# How Side-Chain Swaps Change a Minibinder for Shikimate Kinase

The target is shikimate kinase from *Litorivicinus lipolyticus*; the sequence shown may be one domain of it.

Target sequence: MGSGKSTIGYRLAQSLDWAFCDTDKQIEEATGADIPWIFEKEGEAGFRRRERTALLDSLGRRGSIVSTGGGVVELAENRADLIASDAFVIYLKATPAELARRVGNDPNRPLLQGDDPVAVLTRLLNRRGAWYEAVASHTAHTDRMNPKTLSDSLLERIATL
Starting binder, 76 residues: RISSLSLSLLRRRVLIIITQRVYYYVEIGGDTPLGYFNLEAQIARDNDDGDEDDKEFARKEEERARRMFRIRRRER

The two are predicted to dock like this:
């Protein structure tokens, strides 16, 4: 995750003078291992348990922006907690066409054995689509946006709350 | 501009941003991911006006993706 300075969450936090954290970075700091190592040693189930712990901590924060991974919606308990909370939840959405465009612009991405990465991502995101929409307070459409345009758009939306 | 009342009300909440950081699988519901995708890293990579922080972010996320791929190969 590096410093996170290029993420939308970090940019928003700087603009609002709020705290910023990232659940994946929080998991890595708590374990002393990177996410791939966690998958290797504990599998998906281990990562999901740690992701849930980080989400629960995040829901107790105030004056903060928290970035999460897309898998946060996999656990039904997480979806229920997001829906029941007073958190303002933003979903950063890209269409399948935009995924295909951005993946196609990356000549160094290795092909995965057995499947096209775009097809796999599209199926996964379609499976999760209703879950994202159910938990989100606001869906941000990111197609064709750069980081500054996206963060400025979100600041405007926040200003109207 | 954001009013001071709006800022006060917002400070009583947390803002959660669900990003498209995805550990993806050949089969939905599988135990072992075959790869990793980060939409924000792709947006930063594609940004013509990007700075060194954008390049470093994209580079680090690409290394994470390669590491996920190596994990899958070990399990075979």
């Amino acid at each position: 995750m590096g410093s996170g300075k290029s993420t939308i969450g970090y940019r928003l936090a700087q603009s609002l003078d709020w705290a910023f954290c990232d659940t994946d970075k929080q998991i890595e700091e708590a374990t002393g291992a990177d996410i791939p190592w966690i998958f290797e040693k504990e599998g998906e189930a281990g990562f999901r348990r740690r992701e849930r712990t980080a989400l629960l901590d995040s829901l107790g924060r105030r004056g903060s922006i928290v970035s999460t991974g897309g898998g946060v919606v996999e656990l039904a308990e997480n979806r229920a907690d997001l829906i029941a909370s007073d958190a303002f939840v933003i979903y950063l959405k890209a269409t399948p066409a935009e995924l295909a465009r951005r993946v196609g612009n990356d000549p160094n991405r290795p092909l995965l054995q057995g499947d096209d990465p775009v097809a796999v991502l599209t199926r996964l995101l379609n499976r999760r689509g209703a879950w994202y929409e159910a938990v989100a307070s606001h869906t941000a459409h990111t197609d064709r946006m750069n980081p500054k345009t996206l963060s400025d758009s979100l600041l405007e939306r926040i200003a109207t709350l | 501009r954001i009013s001071s009342l709006s800022l006060s009300l917002l400070r009583r909440r947390v803002l959660i941003i669900i990003t498209q950081r995805v550990y993806y699988y050949v089969e939905i519901g599988g135990d072992t991911p075959l790869g990793y995708f980060n939409l924000e890293a792709q947006i930063a990579r594609d940004n013509d006006d990007g700075d060194e922080d954008d390049k470093e972010f994209a580079r680090k996320e690409e290394e994470r993706a390669r590491r996920m791929f190596r994990i899958r190969r070990r399990e075979r």

Nothing here was measured: the structures are computed, and so is each effect on binding, judged from how a structure prediction model rated the interface.

## 1. Ile16Tyr + Glu61Trp

Ile16Tyr plus Glu61Trp is predicted to weaken binding to the target, and by a wide margin. The starting design remains the reference. There, the binder's Ile16 sits in the first strand, its backbone hydrogen-bonded to the backbones of the target's Phe88 and Ile90. Glu61, on the third helix, only grazes the target's Met1. With both swaps in place, the model finds no placement it trusts. Tyrosine's extra bulk at 16 may be part of the problem, but the two swaps came together and can't be separated.

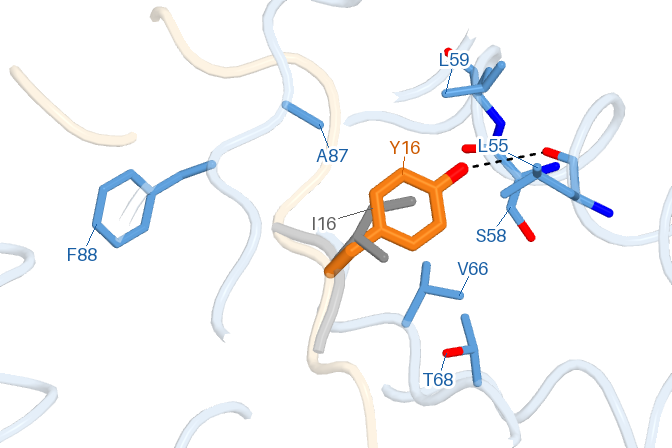
Ile16Tyr on the binder (old side chain gray, new one orange), with the target's Leu55, Ser58, Leu59, Val66, Thr68, Ala87 and Phe88 in blue. Each close-up shows one of several predicted models, with close polar atoms joined by dashes; some don't hold up in repeat predictions, and the text doesn't count them.

## 2. Ile17Phe + Val26Tyr

The Ile17Phe plus Val26Tyr variant looks, by prediction, like neither a better nor a worse binder than the reference, which stays as it is. Binder residue Ile17 is in the first strand, against the target's Ile65, Ile90 and Leu92. Phe17 keeps those neighbors and adds others, including Leu12 and Leu154, probably because its ring is larger. In the second strand, Val26 has only a faint touch on Asp115, while Tyr26 reaches the target's Phe39 and hydrogen-bonds to its Glu40. Elsewhere, the binder's Tyr25 loses its contact with the target's Glu44. More contacts do not bring a better prediction here.

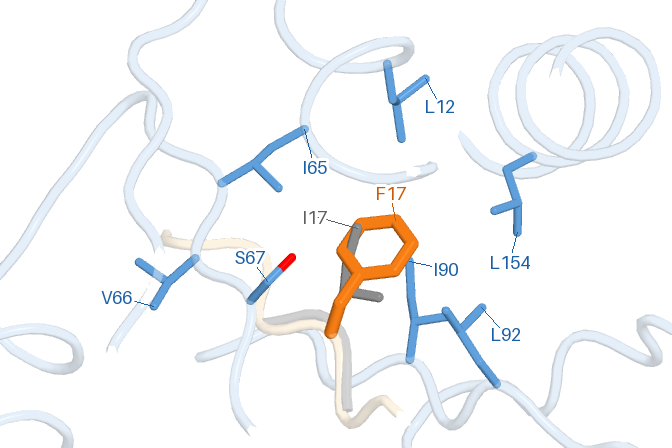
Ile17Phe on the binder, with the target's Leu12, Ile65, Val66, Ser67, Ile90, Leu92 and Leu154.

## 3. Arg12Lys + Ala44Gln

Consider Arg12Lys plus Ala44Gln, which is predicted to worsen binding severely. The reference does not change. Arg12 lies on the binder's first helix, and its recorded bond to the target's Arg62 runs through its own backbone, not its side chain. Ala44, on the second helix, is just within reach of the target's Pro147. The model gives the double variant no reliable pose. The old contacts are too modest to explain so large a drop, and neither swap can be singled out.

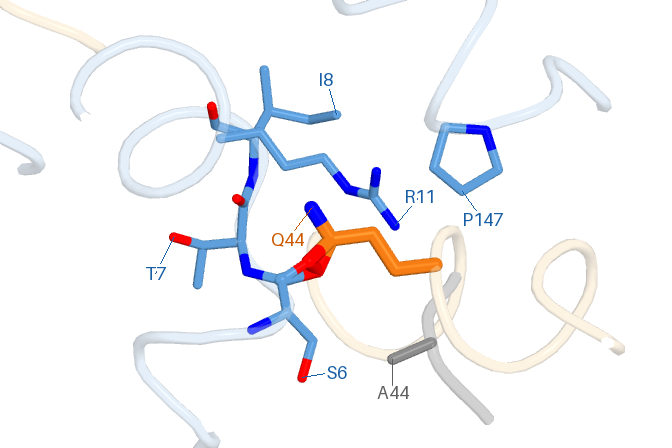
Ala44Gln on the binder, with the target's Ser6, Thr7, Ile8, Arg11 and Pro147.

## 4. Ile17Pro + Phe37Trp

If we introduce Ile17Pro plus Phe37Trp, what we will see is much looser predicted binding, so the reference is kept. Ile17 pairs by backbone with the target's Val66 and Thr68, as well as resting against its Ile65, Ile90 and Leu92. Phe37, in the binder's third strand, fills a spot beside the target's Leu99, Val103 and Leu121. No dependable pose survives the two swaps. Proline has no backbone N–H to offer a hydrogen bond, which may disrupt the strand pairing; the part played by Trp37 is unknown.

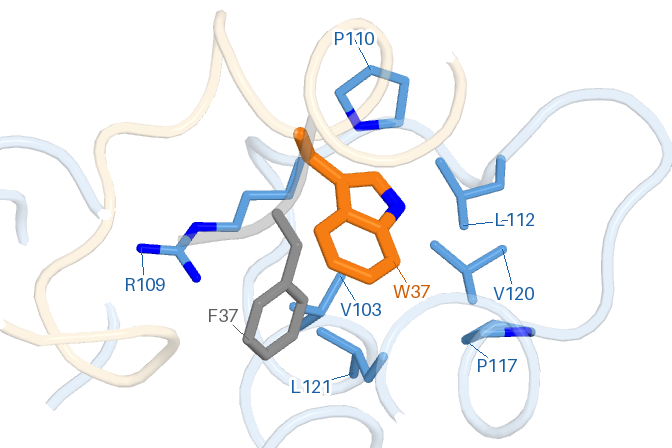
Phe37Trp on the binder, with the target's Val103, Arg109, Pro110, Leu112, Pro117, Val120 and Leu121.

## 5. Val26Thr + Lys60Glu

When Val26Thr plus Lys60Glu is introduced into the reference, predicted binding to the target is left essentially unchanged, and the reference stands. Thr26 has no lasting contact with the target, where Val26 had only a slight one. On the third helix, Lys60 rests against the target's Gly2; Glu60 is left with faint touches on Gly2 and Ser3. Both positions look like edge sites, which may be why reversing a charge at 60 costs so little.

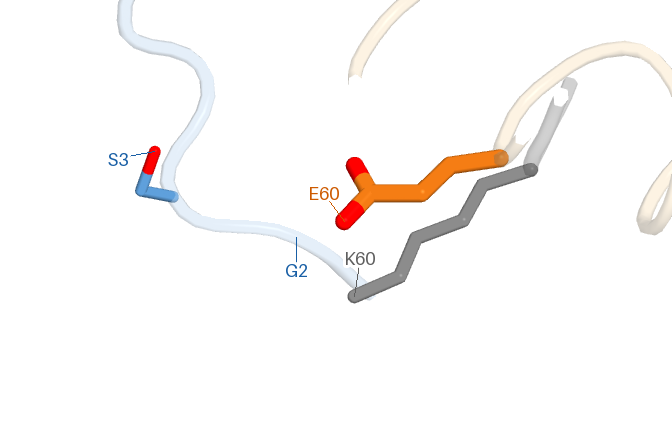
Lys60Glu on the binder, with the target's Gly2 and Ser3.

## 6. Leu15Ile + Arg72Phe

It seems that the Leu15Ile plus Arg72Phe variant binds the target more strongly than the reference, as far as the model can tell. It becomes the new reference. Leu15, in the binder's first strand, lies against the target's Ile65, Phe88 and Ile158. Ile15 keeps all three, adds Trp18 and Ile90, and holds the same backbone pairing with Ser64 and Val66. Near the binder's end, Arg72 only brushes the target's Gln113, whereas Phe72 sits against its Phe39. Both changes put greasy surface against greasy surface, a plausible source of the gain, though the two shares are not separated.

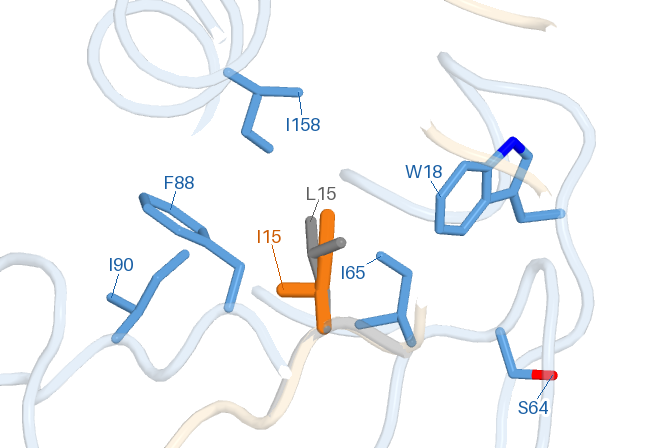
Leu15Ile on the binder, with the target's Trp18, Ser64, Ile65, Phe88, Ile90 and Ile158.

## 7. Glu27Asp + Glu40Val

Glu27Asp plus Glu40Val is predicted to weaken binding to the target drastically. The design with Ile15 and Phe72 remains the reference. In it, the binder's Glu27 uses its backbone to hydrogen-bond to the target's Asp115. Glu40, on the second helix, touches the target's Thr7, Ile8 and Leu92, and its side chain hydrogen-bonds to the backbone of Ile8. The model cannot place the variant with confidence. Valine cannot make that side-chain bond, a likely cost, but Glu27Asp may also contribute.

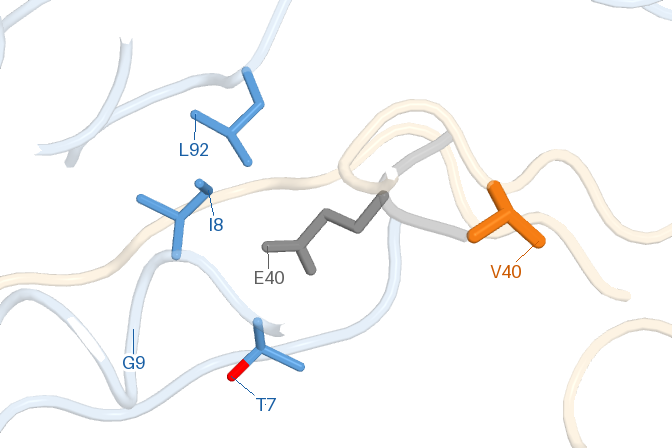
Glu40Val laid onto the earlier design's pose, with the target's Thr7, Ile8, Gly9 and Leu92.

## 8. Arg45Gln + Met68Glu

The Arg45Gln plus Met68Glu variant looks like a far worse binder than the reference in the prediction, so it is set aside. Arg45, on the binder's second helix, forms a salt bridge with the target's Asp106. Met68, on the third, nestles by the target's Pro36 and Phe39. After the swaps, the predicted pose can no longer be trusted. A charged glutamate is a poor match for that nonpolar pair, which may matter, though the loss of Arg45's charge is mixed in.

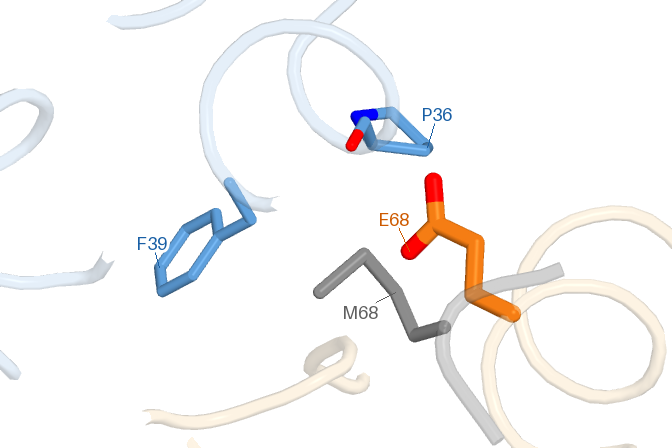
Met68Glu laid onto the earlier design's pose, with the target's Pro36 and Phe39.

## 9. Val14Thr + Leu39Met

Consider Val14Thr plus Leu39Met, which is predicted to leave binding about where it was. The reference stays. Val14, in the binder's first strand, touches the target's Arg61, Ser64 and Ala87. Thr14 gives up those contacts for a side-chain hydrogen bond to the backbone of Arg61, and the backbone pairing with Phe88 persists. On the second helix, Met39 keeps Leu39's contact with the target's Ala94 and trades Thr142 for Leu92 and Arg102. One kind of contact seems to stand in for another at both places.

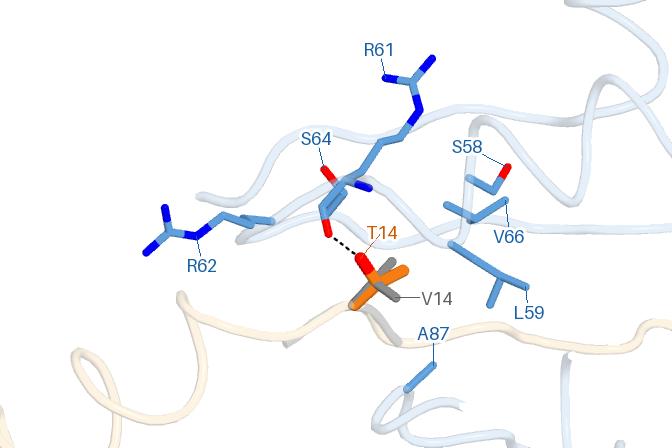
Val14Thr on the binder, with the target's Ser58, Leu59, Arg61, Arg62, Ser64, Val66 and Ala87.

## 10. Ile15Leu + Arg21Lys

If we introduce Ile15Leu plus Arg21Lys, what we will see is looser predicted binding, and the reference is retained. Leu15 loses the touch on the target's Ile90 but keeps Trp18, Ile65, Phe88 and Ile158. In the second strand, Lys21 keeps Arg21's salt bridges to the target's Asp22 and Asp24, while its contact with Gly69 goes. Since the key charge pairs survive, the return to leucine is the likelier cost, but this pair alone does not prove it.

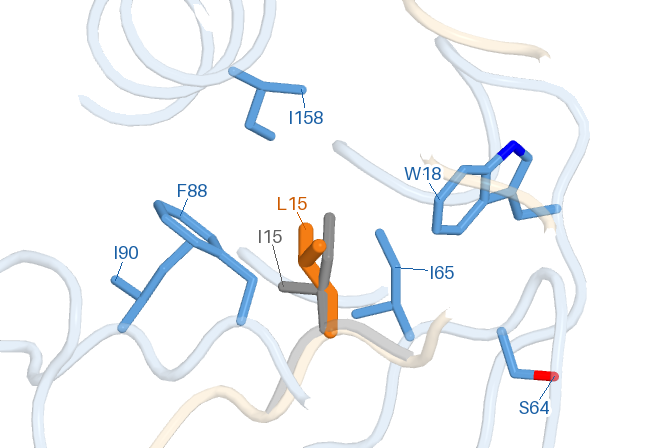
Ile15Leu on the binder, with the target's Trp18, Ser64, Ile65, Phe88, Ile90 and Ile158.

## 11. Ala44Ser + Phe57His

When Ala44Ser plus Phe57His is introduced into the reference, predicted binding to the target is badly weakened, and the reference holds. Ala44 barely meets the target's Pro147; Phe57, on the binder's third helix, leans on its Ser6. The model offers no pose worth reading in detail. Both swaps make the side chain more polar, which may suit these places poorly, but the few contacts lost do not account for the scale of the drop.

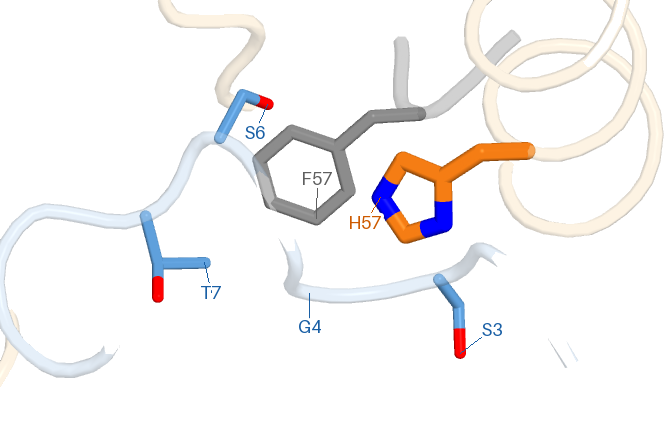
Phe57His on the binder, with the target's Ser3, Gly4, Ser6 and Thr7.

## 12. Ile18Tyr + Arg67Glu

It seems that the Ile18Tyr plus Arg67Glu variant binds the target far less strongly than the reference, according to the model. The reference is unchanged. Ile18, in the binder's first strand, sits among the target's Val72, Val89 and Tyr132. Tyr18 loses all three, along with the backbone pairing to Ile90, keeping only the one to Leu92. On the third helix, Arg67 has a salt bridge with the target's Asp34, which Glu67 cannot form because it carries the same charge as Asp34. Either loss could hurt.

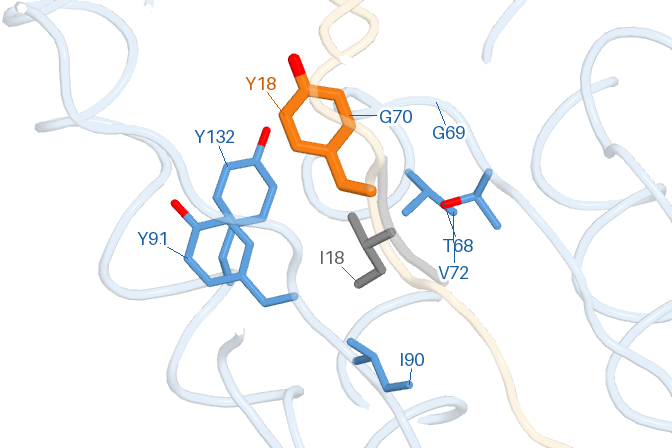
Ile18Tyr on the binder, with the target's Thr68, Gly69, Gly70, Val72, Ile90, Tyr91 and Tyr132.

## 13. Ile17Val + Thr19Met

Ile17Val plus Thr19Met is predicted to weaken binding to the target strongly, leaving the reference in place. Val17 keeps the backbone pairing with the target's Val66 and Thr68, but of Ile17's three nonpolar neighbors it still touches only Leu92. Its smaller side chain probably fills the space less well. At the loop that follows, Met19 loses Thr19's side-chain hydrogen bond to the backbone of the target's Thr68. The two effects cannot be told apart.

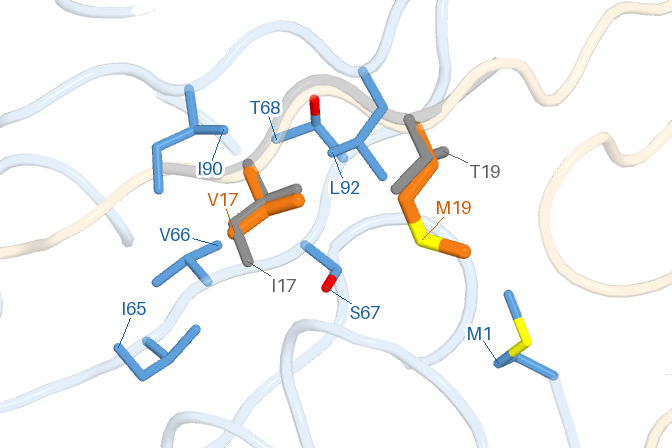
Ile17Val and Thr19Met on the binder, with the target's Met1, Ile65, Val66, Ser67, Thr68, Ile90 and Leu92.

## 14. Arg21His + Gly29Tyr

The Arg21His plus Gly29Tyr variant looks like a much worse binder than the reference in the computed ranking, and the reference is kept. His21 has neither of Arg21's salt bridges to the target's Asp22 and Asp24, plausibly because histidine is mostly uncharged at neutral pH. Gly29, in a binder loop, hardly meets the target's Gln113, while Tyr29 lands on its Arg123 and Leu124. Those new contacts do not rescue the prediction, and Tyr29 may even share the blame.

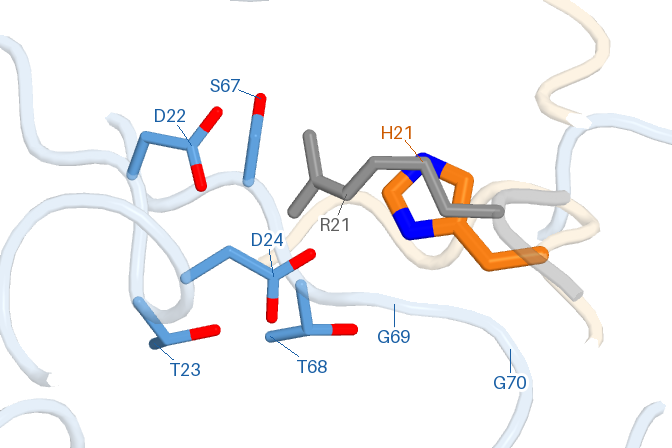
Arg21His on the binder, with the target's Asp22, Thr23, Asp24, Ser67, Thr68, Gly69 and Gly70.

## 15. Tyr23Leu + Arg45Asn

Consider Tyr23Leu plus Arg45Asn, which is predicted to worsen binding greatly. The reference stays. Tyr23, in the binder's second strand, hydrogen-bonds to the target's Asp24 and rests against its Ile35, Phe39 and Phe47. Arg45 again gives up its salt bridge with the target's Asp106. The variant has no pose the model stands behind. Leucine is greasy but cannot replace tyrosine's hydrogen bond, one possible reason for the fall, with Arg45Asn as another.

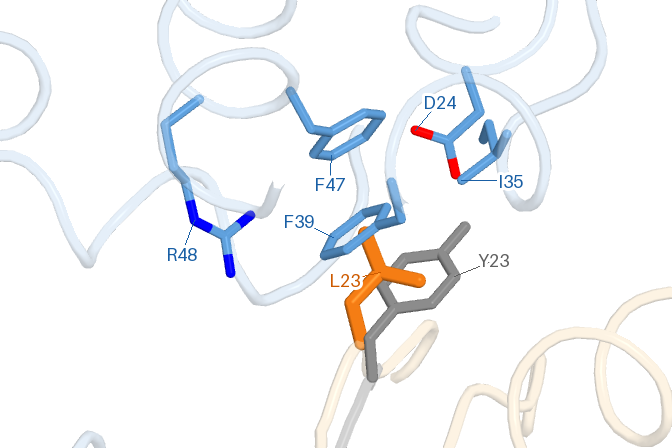
Tyr23Leu on the binder, with the target's Asp24, Ile35, Phe39, Phe47 and Arg48.

## 16. Arg21Lys + Pro33Tyr

If we introduce Arg21Lys plus Pro33Tyr, what we will see is tighter predicted binding. This variant becomes the new reference. Lys21 holds both salt bridges, to the target's Asp22 and Asp24, and the backbone pairing with Gly70, while dropping Arg21's looser contacts with Asp24 and Gly69. In the binder's third strand, Pro33 only skims the target's Leu112, and Tyr33 has no steady contact at all. Arg45's salt bridge to the target's Asp106 also disappears. The contacts do not explain the gain, and neither swap can claim it.

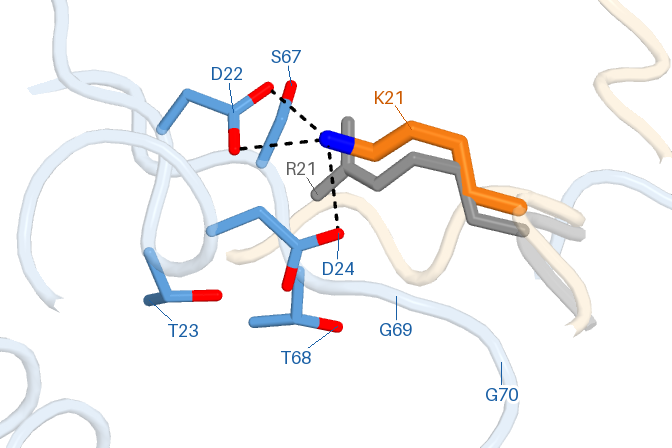
Arg21Lys on the binder, with the target's Asp22, Thr23, Asp24, Ser67, Thr68, Gly69 and Gly70.

## 17. Lys21His + Ile71Phe

When Lys21His plus Ile71Phe is introduced into the reference, predicted binding to the target is weakened, so the design with Lys21 and Tyr33 remains the reference. His21 keeps a hydrogen bond to the target's Asp24 and gains one to the backbone of Gly69, but the salt bridges to Asp22 and Asp24 are gone. On the third helix, Phe71 finds more of the target than Ile71 did, touching Pro36, Trp37 and Glu40. The lost charge pairing at 21 is the likelier cause, though not an isolated one.

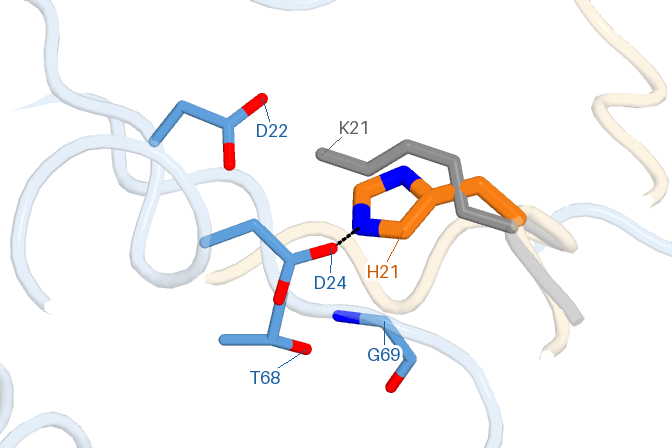
Lys21His on the binder, with the target's Asp22, Asp24, Thr68 and Gly69.

## 18. Leu7Val + Lys21Arg

It seems that the Leu7Val plus Lys21Arg variant binds the target about as strongly as the reference, in the model's estimate, and the reference stays. Arg21 restores contacts with the target's Met1 and Asp24 and keeps the salt bridges to Asp22 and Asp24. Position 7, on the binder's first helix, makes only light contact before and after. A positive charge appears to be what matters at 21, with lysine and arginine close to interchangeable.

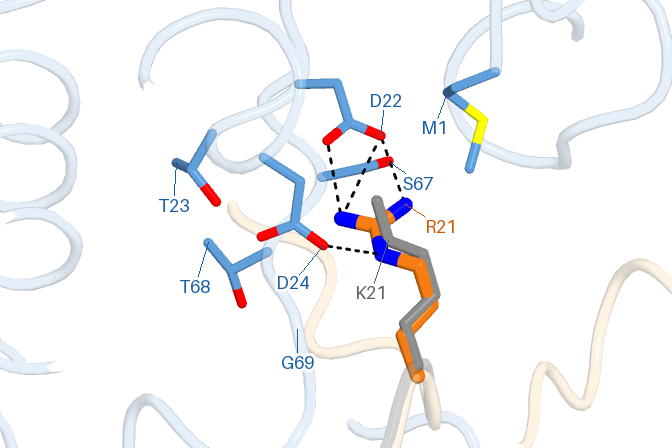
Lys21Arg on the binder, with the target's Met1, Asp22, Thr23, Asp24, Ser67, Thr68 and Gly69.

## 19. Gln20Met + Gln42Tyr

Gln20Met plus Gln42Tyr is predicted to leave binding to the target unchanged, and the reference is not replaced. Gln20, in the loop after the binder's first strand, hydrogen-bonds to the target's Tyr132 and to the backbone of Leu92. Met20 loses both and rests on Leu125 instead. On the second helix, Tyr42 keeps the contact with the target's Arg102 and adds Val103 and a hydrogen bond to Asp106. Gains at 42 may offset losses at 20, but the pair does not settle that.

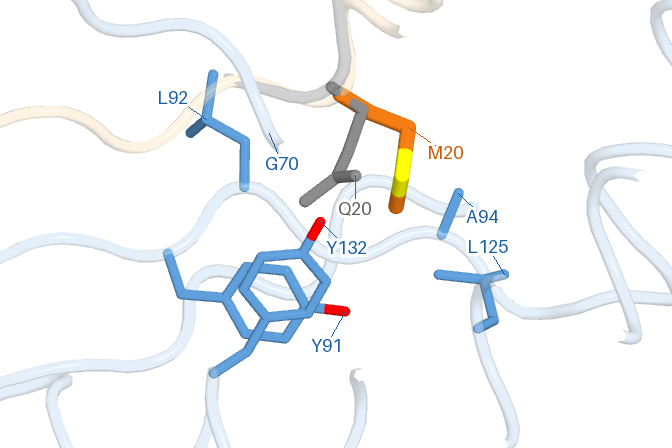
Gln20Met on the binder, with the target's Gly70, Tyr91, Leu92, Ala94, Leu125 and Tyr132.

## The final design

The overall best is the reference left standing: the starting design with Leu15Ile, Arg72Phe, Arg21Lys and Pro33Tyr. It is predicted to bind far better than the start, with a confidently modelled interface.

Final binder: RISSLSLSLLRRRVIIIITQKVYYYVEIGGDTYLGYFNLEAQIARDNDDGDEDDKEFARKEEERARRMFRIFRRER

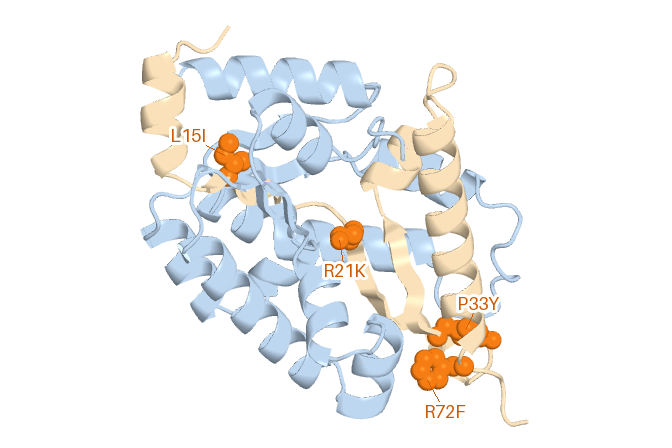
The whole final complex, target pale blue and binder pale orange, with the side chains that differ from the start as orange spheres.

## What this target wants from a binder

The predictions favor a first strand, binder residues 14 to 18, that pairs by backbone with the target's strands around Ser64 to Thr68 and Phe88 to Leu92. Its side chains should be mostly nonpolar and well fitted. Isoleucine looks best at 15, and going back to leucine probably costs binding. At 17, isoleucine or phenylalanine is tolerated; proline and valine each appear in much weaker variants, though always with a partner swap. Tyrosine at 16 or 18 is best avoided, with the same doubt.

At 21, the predictions favor a positive charge facing the target's Asp22 and Asp24. Lysine and arginine both serve, while histidine falls short in both its trials. Tyrosine at 23 and glutamate at 40 each combine nonpolar contact with a side-chain hydrogen bond, and are worth keeping.

On the helices, small, nonpolar alanine at 44 seems safer than a polar residue, and phenylalanine at 57 and methionine at 68 safer than histidine and glutamate. Arginine at 45 is a less certain case: both its replacements accompany large predicted losses, yet its salt bridge is absent from the final design. Positions 7, 14, 20, 26, 39, 42 and 60 tolerate the swaps tried, so they offer room to vary. Finally, new contacts alone are a poor guide: several variants gain them with no predicted benefit.